# Reading a nanobody's interface with barstar

Target, the ribonuclease inhibitor barstar from Actinomadura coerulea: MTSPPHWLTLTSDPVPGAVDGHACRTRAAFFHEAARALDLPDYFGHNWDALLDCLRDLDQPALTVARADELLAEEDPRDLAILLEILAEREVPTTFAAAPERMPVLRTRLAAALP

Starting binder, a 126-residue nanobody: QVQLVESGGGLVQAGGSLRLSCAASGRAFSTLSFGWFRQAQGKEREFVATISSSGGSTYYTNSVKGRFTISRDDATNTVYLQMNSLKPEDTAIYYCAATYNDDPVTIKGGSNLAYWGQGTQVTVSS

A model of the two together, with the target as the first chain:
């Protein structure tokens, strides 16, 4: 049984104001967009360790991603696994949205990236 | 969350050997690169060795090349530092650290790595 963890919500509903997965197909683009969406400090180092450190210091962080089927899609699958591990550490409430026809792609990627 | 616990330190005569272990708890061991650092009394912490997440790339500080070997065992979630031909100048507290970065330049810097152990003392006597 491969239910998503309790901190992760999948939806096909519109998610206004979200990080756009289409704009975040690479690691560098994701860090740029996440810094804006989470209001990360100017000294954020644009790497996974730095993201984890910032999330540890934020008050009630939450993340919403539209077109999440495309998030980090140009990178090695290990990058999505790292992101999910970092979010899991503080159980950051996270919403991944995808069009109904793309939801199977998203679910397949998540199944491979989640333990 | 990942926790790192070092073991295997102790007192050893110069020329002797020790093997340090770093047991990692938590998930995603295979996504992490690991490093060993050491800090001698009154000195700054310095890089010793690193191993990539795949295990295919290792790097060492010059003073330990040929004497120390870093390795990882993904089946037991453990990283090792085999230390041979030990010298008194190897005396230090040895720390295991883990990072999601595979870049050895970033790892060697030792700043803002995701996880750190509490350290194990190695003392090499004359």
């Amino acid at each position: 049984m491969t239910s998503p963890p309790h901190w992760l919500t999948l939806t096909s509903d519109p998610v206004p104001g979200a990080v756009d997965g289409h704009a975040c197909r690479t690691r560098a683009a994701f860090f740029h967009e996440a810094a804006r969406a989470l209001d990360l400090p100017d000294y954020f180092g644009h790497n996974w360790d730095a993201l984890l450190d910032c999330l540890r210091d934020l008050d009630q962080p939450a993340l919403t991603v539209a077109r999440a089927d495309e998030l980090l899609a140009e990178e090695d699958p290990r990058d999505l696994a790292i992101l999910l591990e970092i979010l899991a550490e503080r159980e950051v409430p996270t919403t991944f949205a995808a069009a109904p026809e793309r939801m199977p792609v998203l679910r397949t990627r998540l199944a491979a990236a989640l333990p | 969350q990942v926790q790192l616990v070092e073991s295997g330190g102790g007192l050893v005569q110069a020329g002797g050997s020790l093997r340090l272990s770093c047991a990692a708890s938590g998930r995603a061991f295979s996504t992490l690169s690991f490093g060993w650092f050491r800090q001698a009394q009154g000195k700054e912490r310095e890089f010793v060795a690193t191993i990539s997440s795949s295990g295919g790339s290792t790097y060492y500080t010059n003073s330990v090349k040929g004497r120390f070997t870093i390795s990882r065992d993904d089946a037991t979630n453990t990283v090792y530092l085999q230390m041979n031909s030990l010298k008194p100048e190897d005396t230090a507290i040895y720390y295991c650290a883990a990072t999601y970065n595979d870049d050895p330049v970033t790892i060697k810097g030792g700043s803002n790595l995701a996880y750190w152990g509490q350290g194990t003392q190695v003392t090499v006597s004359s």

The site is mostly helical. The target's Trp48, Leu52, Ile82 and Ile86 offer a hydrophobic patch, bordered by acidic Asp49, Asp53, Glu85 and Glu89 and basic Arg56 and Arg78. The binder approaches mainly through its CDR1 and CDR3 loops. Numbering is sequential along each chain and follows no antibody scheme.

Nothing here has been made or measured; all structures and binding effects are predictions. Each mutant is built on the working design, the best so far, and compared with it.

## 1. Positions 27 and 31

How does Arg27 to Gly with Thr31 to Leu fare against the starting binder?

Result: It is predicted to fare far better, and becomes the working design.

In CDR1, Arg27 gives up a salt bridge with the target's Glu85 and contact with Pro115. Where Thr31 touches the target's Ile82, Leu31 also reaches Ala81 and forms a backbone hydrogen bond to Arg78, although the binder's Asp102 loses its salt bridge there. Better hydrophobic cover may outweigh the exposed charge pairs, but neither substitution is tested alone.

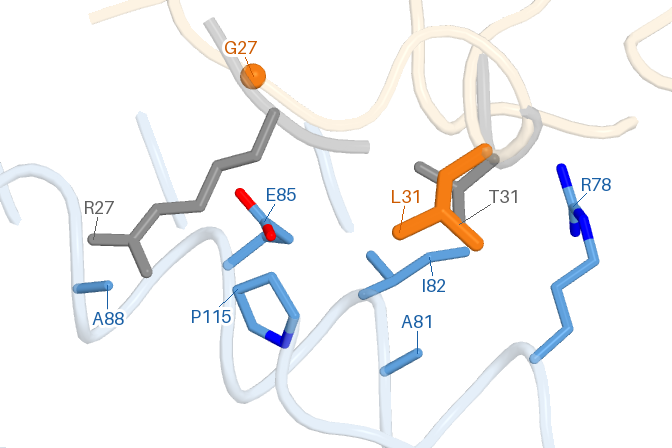
Thr31 to Leu and Arg27 to Gly near the target's Arg78, Ile82 and Glu85, with old side chains gray, new ones orange and target residues blue. Dashes in these pictures mark polar contacts in a single prediction; the discussion ignores those that don't recur across predictions.

## 2. Positions 31 and 114

Does Leu31 to Trp with Ala114 to Val sacrifice binding strength?

Result: Yes, predicted strength falls sharply.

The mutant has no reliable pose, so its contacts cannot be read. In the working design, Ala114 in CDR3 lies against the target's Asp49, its backbone hydrogen-bonded to Asp49 and Arg56. Both substitutions add bulk at close contacts, and either could cause crowding.

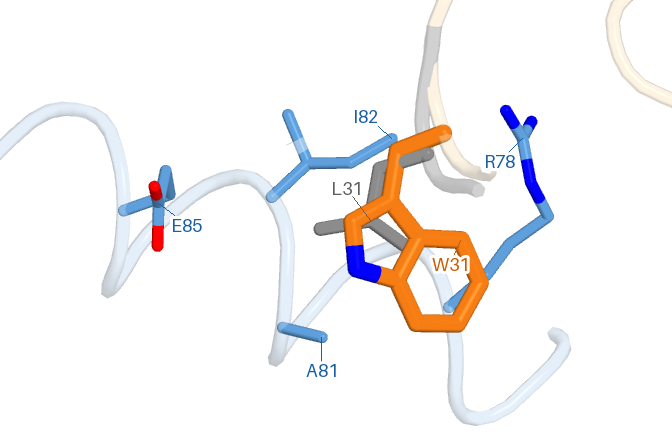
Leu31 to Trp beside the target's Arg78, Ala81, Ile82 and Glu85.

## 3. Positions 112 and 114

What outcome is expected from Asn112 to His with Ala114 to Tyr?

Result: Binding is likely much impaired.

His112, like the asparagine, only grazes the target's Asp49. Tyr114 rests on Asp49 and Asp53 but lacks alanine's backbone hydrogen bonds, and the binder's Tyr100 leaves the target's Trp48. The large ring may push CDR3 out of place.

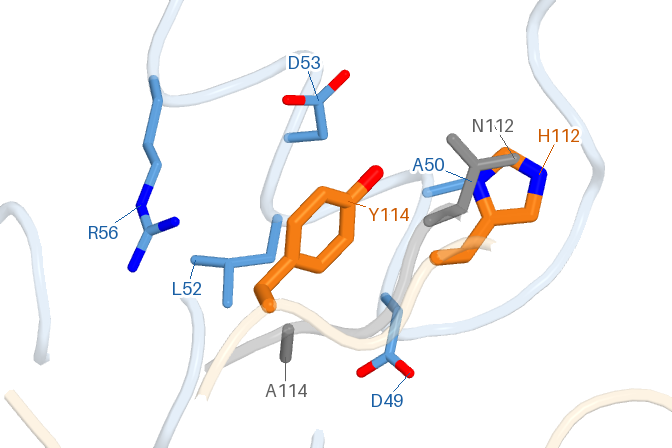
Ala114 to Tyr and Asn112 to His near the target's Asp49, Asp53 and Arg56.

## 4. Positions 112 and 114

Which way does Asn112 to Asp with Ala114 to Val shift affinity?

Result: Downward; predicted affinity drops steeply.

Val114 touches the target's Asp49 and Leu52, but the backbone hydrogen bonds again vanish, suggesting that even modest extra bulk fits poorly. Asp112 also brings negative charge near the target's Asp49 and Asp53, which could add repulsion.

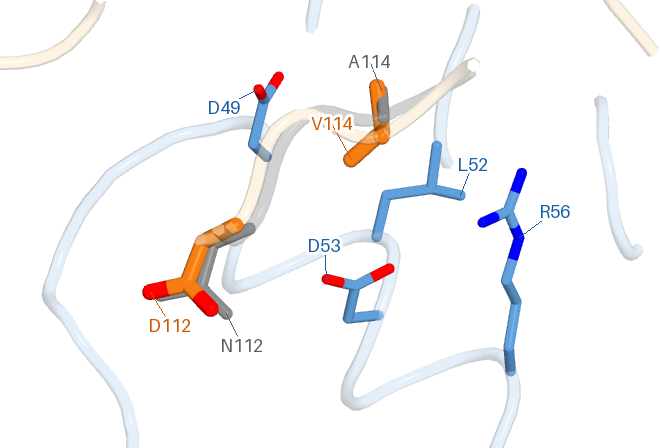
Ala114 to Val and Asn112 to Asp near the target's Asp49, Leu52 and Asp53.

## 5. Positions 100 and 114

Can Tyr100 to Lys with Ala114 to Asn be adopted without losing binding?

Result: No, binding is expected to drop heavily.

No dependable pose emerges. Tyr100 in CDR3 normally covers the target's Trp48, Ile82 and Ile86, and a charged lysine is a poor chemical match for them. Position 114 grows too, so the cause remains uncertain.

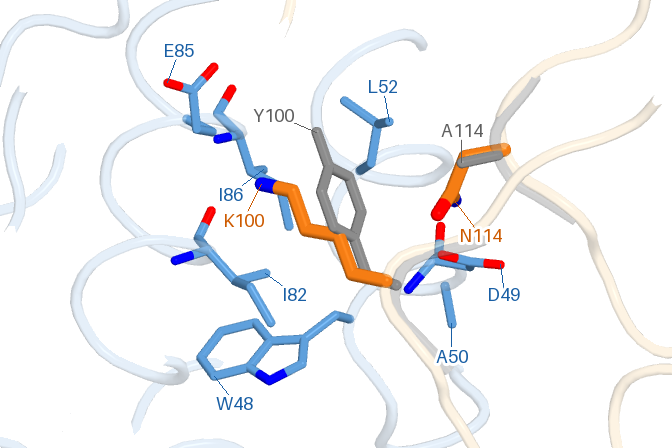
Tyr100 to Lys and Ala114 to Asn, overlaid on the earlier pose near the target's Trp48, Asp49 and Ile82.

## 6. Positions 31 and 53

How does Leu31 to Val with Ser53 to Arg compare with the working design?

Result: It is predicted to fare worse.

The shorter Val31 touches the target's Arg78 and Ile82 but loses Ala81 and the backbone hydrogen bond. In CDR2, Ser53's hydrogen bond to Arg78 gives way to contact between like charges. A new hydrogen bond from the binder's Tyr100 to Glu85 apparently cannot compensate.

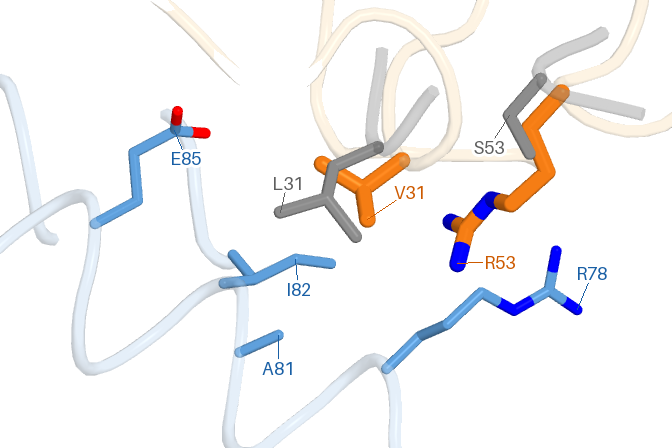
Leu31 to Val and Ser53 to Arg around the target's Arg78 and Ile82.

## 7. Positions 31 and 99

Does Leu31 to Arg with Thr99 to Trp cost binding strength?

Result: Yes, the predicted loss is large.

The pose becomes uncertain. Arginine would put positive charge beside the target's Arg78 and hydrophobic Ile82. Tryptophan replaces a small CDR3 residue whose hydroxyl suits hydrogen bonding to the target's Asp49. Either could be responsible.

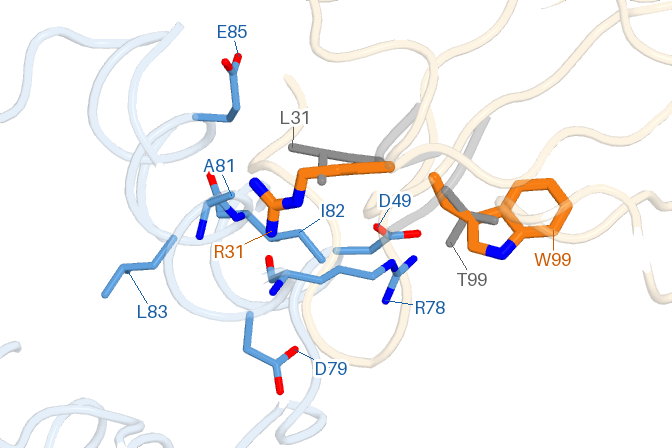
Thr99 to Trp and Leu31 to Arg, overlaid on the earlier pose near the target's Asp49, Arg78 and Ile82.

## 8. Positions 28 and 115

What is the expected effect of Ala28 to Gly with Tyr115 to Glu?

Result: Binding is likely far weaker.

Position 28 only brushes the target's Glu85 either way. Tyr115 lies against Leu52 and Glu89 and hydrogen-bonds to the latter; Glu115 exchanges all this for a salt bridge with Arg56. The binder's Ala114 also loses hold of Asp49. The charge pair seems a poor replacement for the ring.

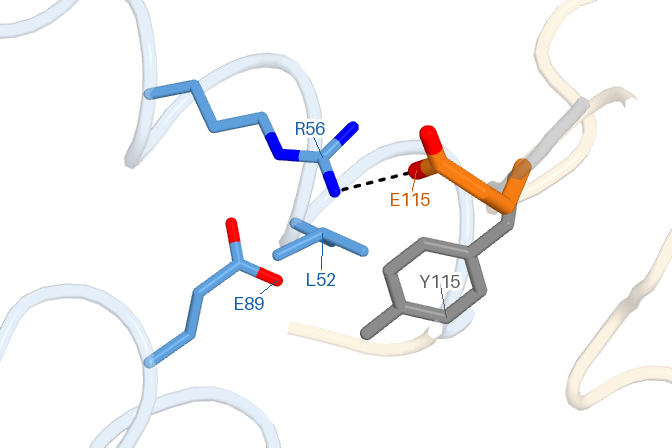
Tyr115 to Glu among the target's Leu52, Arg56 and Glu89.

## 9. Positions 31 and 99

In which direction does Leu31 to Met with Thr99 to Gln move affinity?

Result: Downward, by a wide predicted margin.

There is no trustworthy pose to explain it. Methionine stays hydrophobic and glutamine can still hydrogen-bond, but both are longer and more flexible than the residues they replace. Shape may matter as much as chemical class.

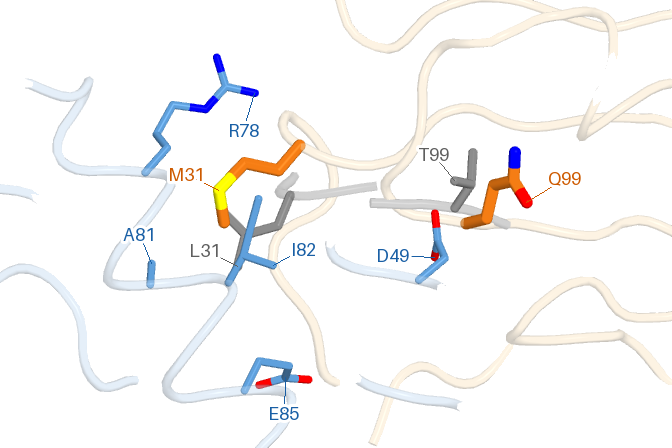
Leu31 to Met and Thr99 to Gln near the target's Asp49, Ala81 and Ile82.

## 10. Positions 53 and 100

Can Ser53 to Thr with Tyr100 to Pro be used without giving up binding?

Result: No, predicted binding declines severely.

The model settles on no convincing pose. Threonine keeps serine's hydroxyl, whereas proline removes both the aromatic ring and the backbone NH that could bond to the target's Asp49. Proline is the likelier cause, though it is not isolated.

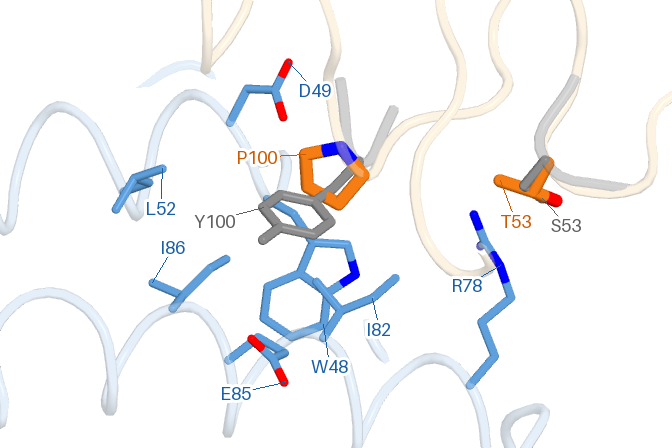
Tyr100 to Pro and Ser53 to Thr, overlaid on the earlier pose near the target's Trp48, Asp49 and Arg78.

## 11. Positions 99 and 113

How does the mutant with Thr99 to Ile and Leu113 to Val fare?

Result: Far worse, according to the prediction.

Its placement is unresolved. Isoleucine lacks the hydroxyl that bonds to the target's Asp49. Leu113 hardly meets the target, though changing it could alter the shape of CDR3.

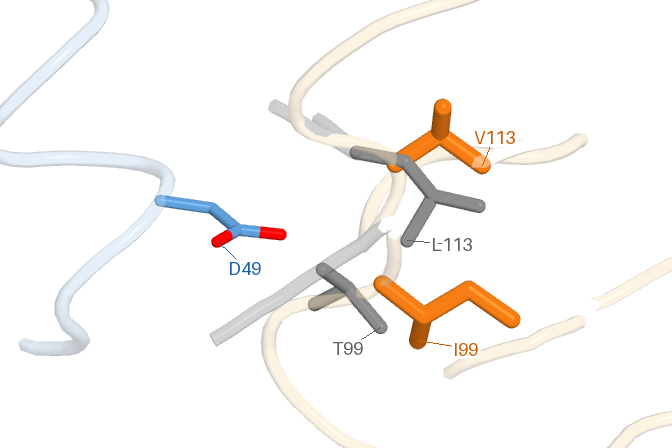
Thr99 to Ile and Leu113 to Val, overlaid on the earlier pose beside the target's Asp49.

## 12. Positions 30 and 99

Does Ser30 to Arg with Thr99 to Ser sacrifice binding strength?

Result: No, predicted strength improves, and both substitutions join the working design.

Ser99 keeps the hydrogen bond to the target's Asp49 with less bulk. Position 30 in CDR1 makes no lasting contact before or after. The binder's Asp102 regains its salt bridge with Arg78, while Ala114 loses its backbone bond to Asp49. These mixed changes do not clearly explain the gain.

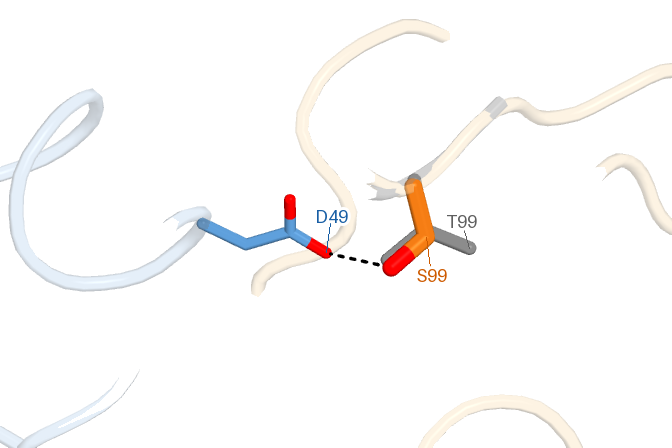
Thr99 to Ser beside the target's Asp49.

## 13. Positions 99 and 112

What should be expected of Ser99 to Tyr with Asn112 to His?

Result: Binding is likely impaired.

Tyr99 loses the hydrogen bond to the target's Asp49, perhaps because its hydroxyl sits too far from the backbone. His112 only skims Asp49 and Asp53. The binder's Tyr100 and Asn101 gain contacts with Asp49, apparently too little to make up the loss.

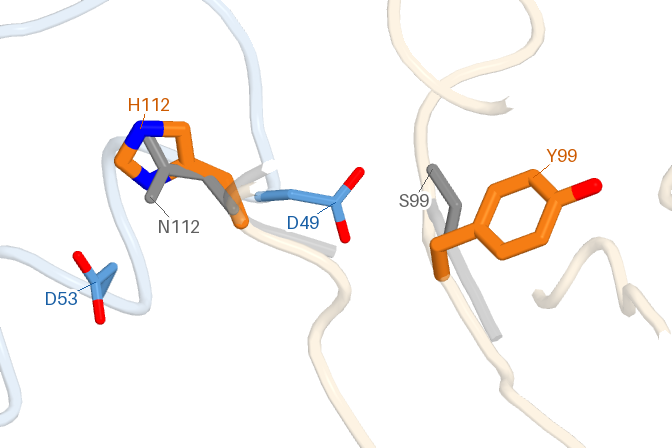
Asn112 to His and Ser99 to Tyr near the target's Asp49 and Asp53.

## 14. Positions 53 and 112

Which way does Ser53 to Gly with Asn112 to Ile shift affinity?

Result: Upward; predicted affinity rises, and this mutant becomes the working design.

Ile112 settles against the target's Asp53, which asparagine only grazed. Gly53 gives up the hydrogen bond to Arg78, and the binder's Asp102 loses its salt bridge, but Ser54 and the backbone of Arg30 now engage that arginine. Tyr100 takes over contact with the target's Leu52 from Tyr115. The loops may fit more closely, though neither substitution can claim sole credit.

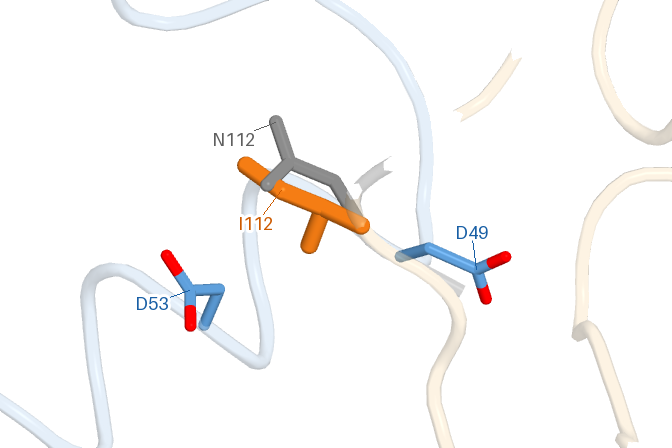
Asn112 to Ile near the target's Asp49 and Asp53.

## 15. Positions 30 and 53

Can Arg30 to Gln with Gly53 to Phe be adopted without losing binding?

Result: Yes, predicted binding holds about steady, and the working design stays unchanged.

Phe53 lies against the target's Arg78, a reasonable partner for an aromatic ring, while the contacts of the binder's residue 30 and Ser54 with it disappear. Tyr115 replaces Tyr100 on Leu52, and Asn101 loosens against Asp49. Gains and losses seem to cancel.

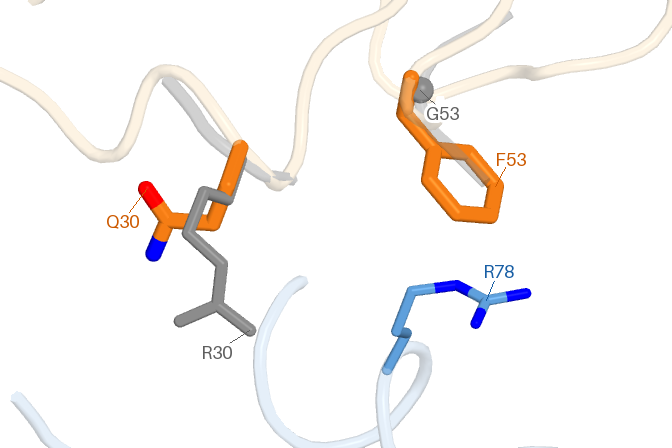
Arg30 to Gln and Gly53 to Phe around the target's Arg78.

## What this target wants

The best design is mutant 14, predicted to bind far better than the start, with a confidently modelled interface. It carries Arg27 to Gly, Ser30 to Arg, Thr31 to Leu, Ser53 to Gly, Thr99 to Ser and Asn112 to Ile.

Final sequence: QVQLVESGGGLVQAGGSLRLSCAASGGAFRLLSFGWFRQAQGKEREFVATISGSGGSTYYTNSVKGRFTISRDDATNTVYLQMNSLKPEDTAIYYCAASYNDDPVTIKGGSILAYWGQGTQVTVSS

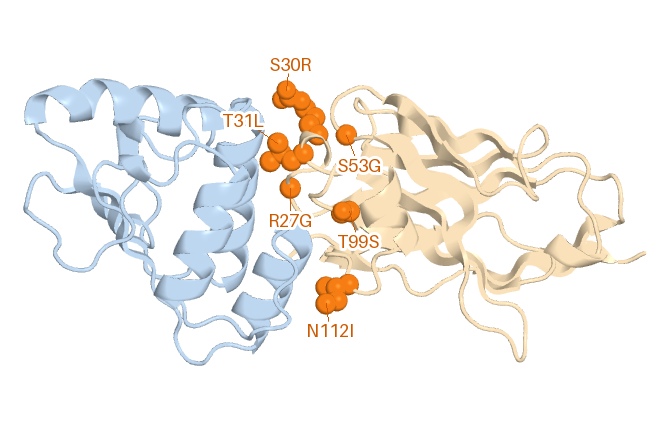
The final complex, with the target pale blue, the binder pale orange and side chains that differ from the start as orange spheres.

Substitutions always come in pairs, so single-position lessons are inferences. The predictions favor hydrophobic cover from the binder's Tyr100 over the target's Trp48, Leu52, Ile82 and Ile86, and from Leu31 over Ala81 and Ile82. Around the target's Asp49, they favor a small hydroxyl side chain at binder position 99, supported by hydrogen bonds from Asn101 and the backbone of Tyr100.

They also favor a small Ala114, its backbone bonded to the target's Arg56, and Tyr115 bonded to Glu89. Isoleucine appears to suit position 112, against the target's Asp53, and position 53 accommodates glycine or, alongside Gln30, phenylalanine.

The predictions argue against enlarging binder positions 99 or 114, replacing Tyr100 or Tyr115, and placing like charges beside the target's Arg78 or its aspartates. Salt bridges appear dispensable here: the best design has none.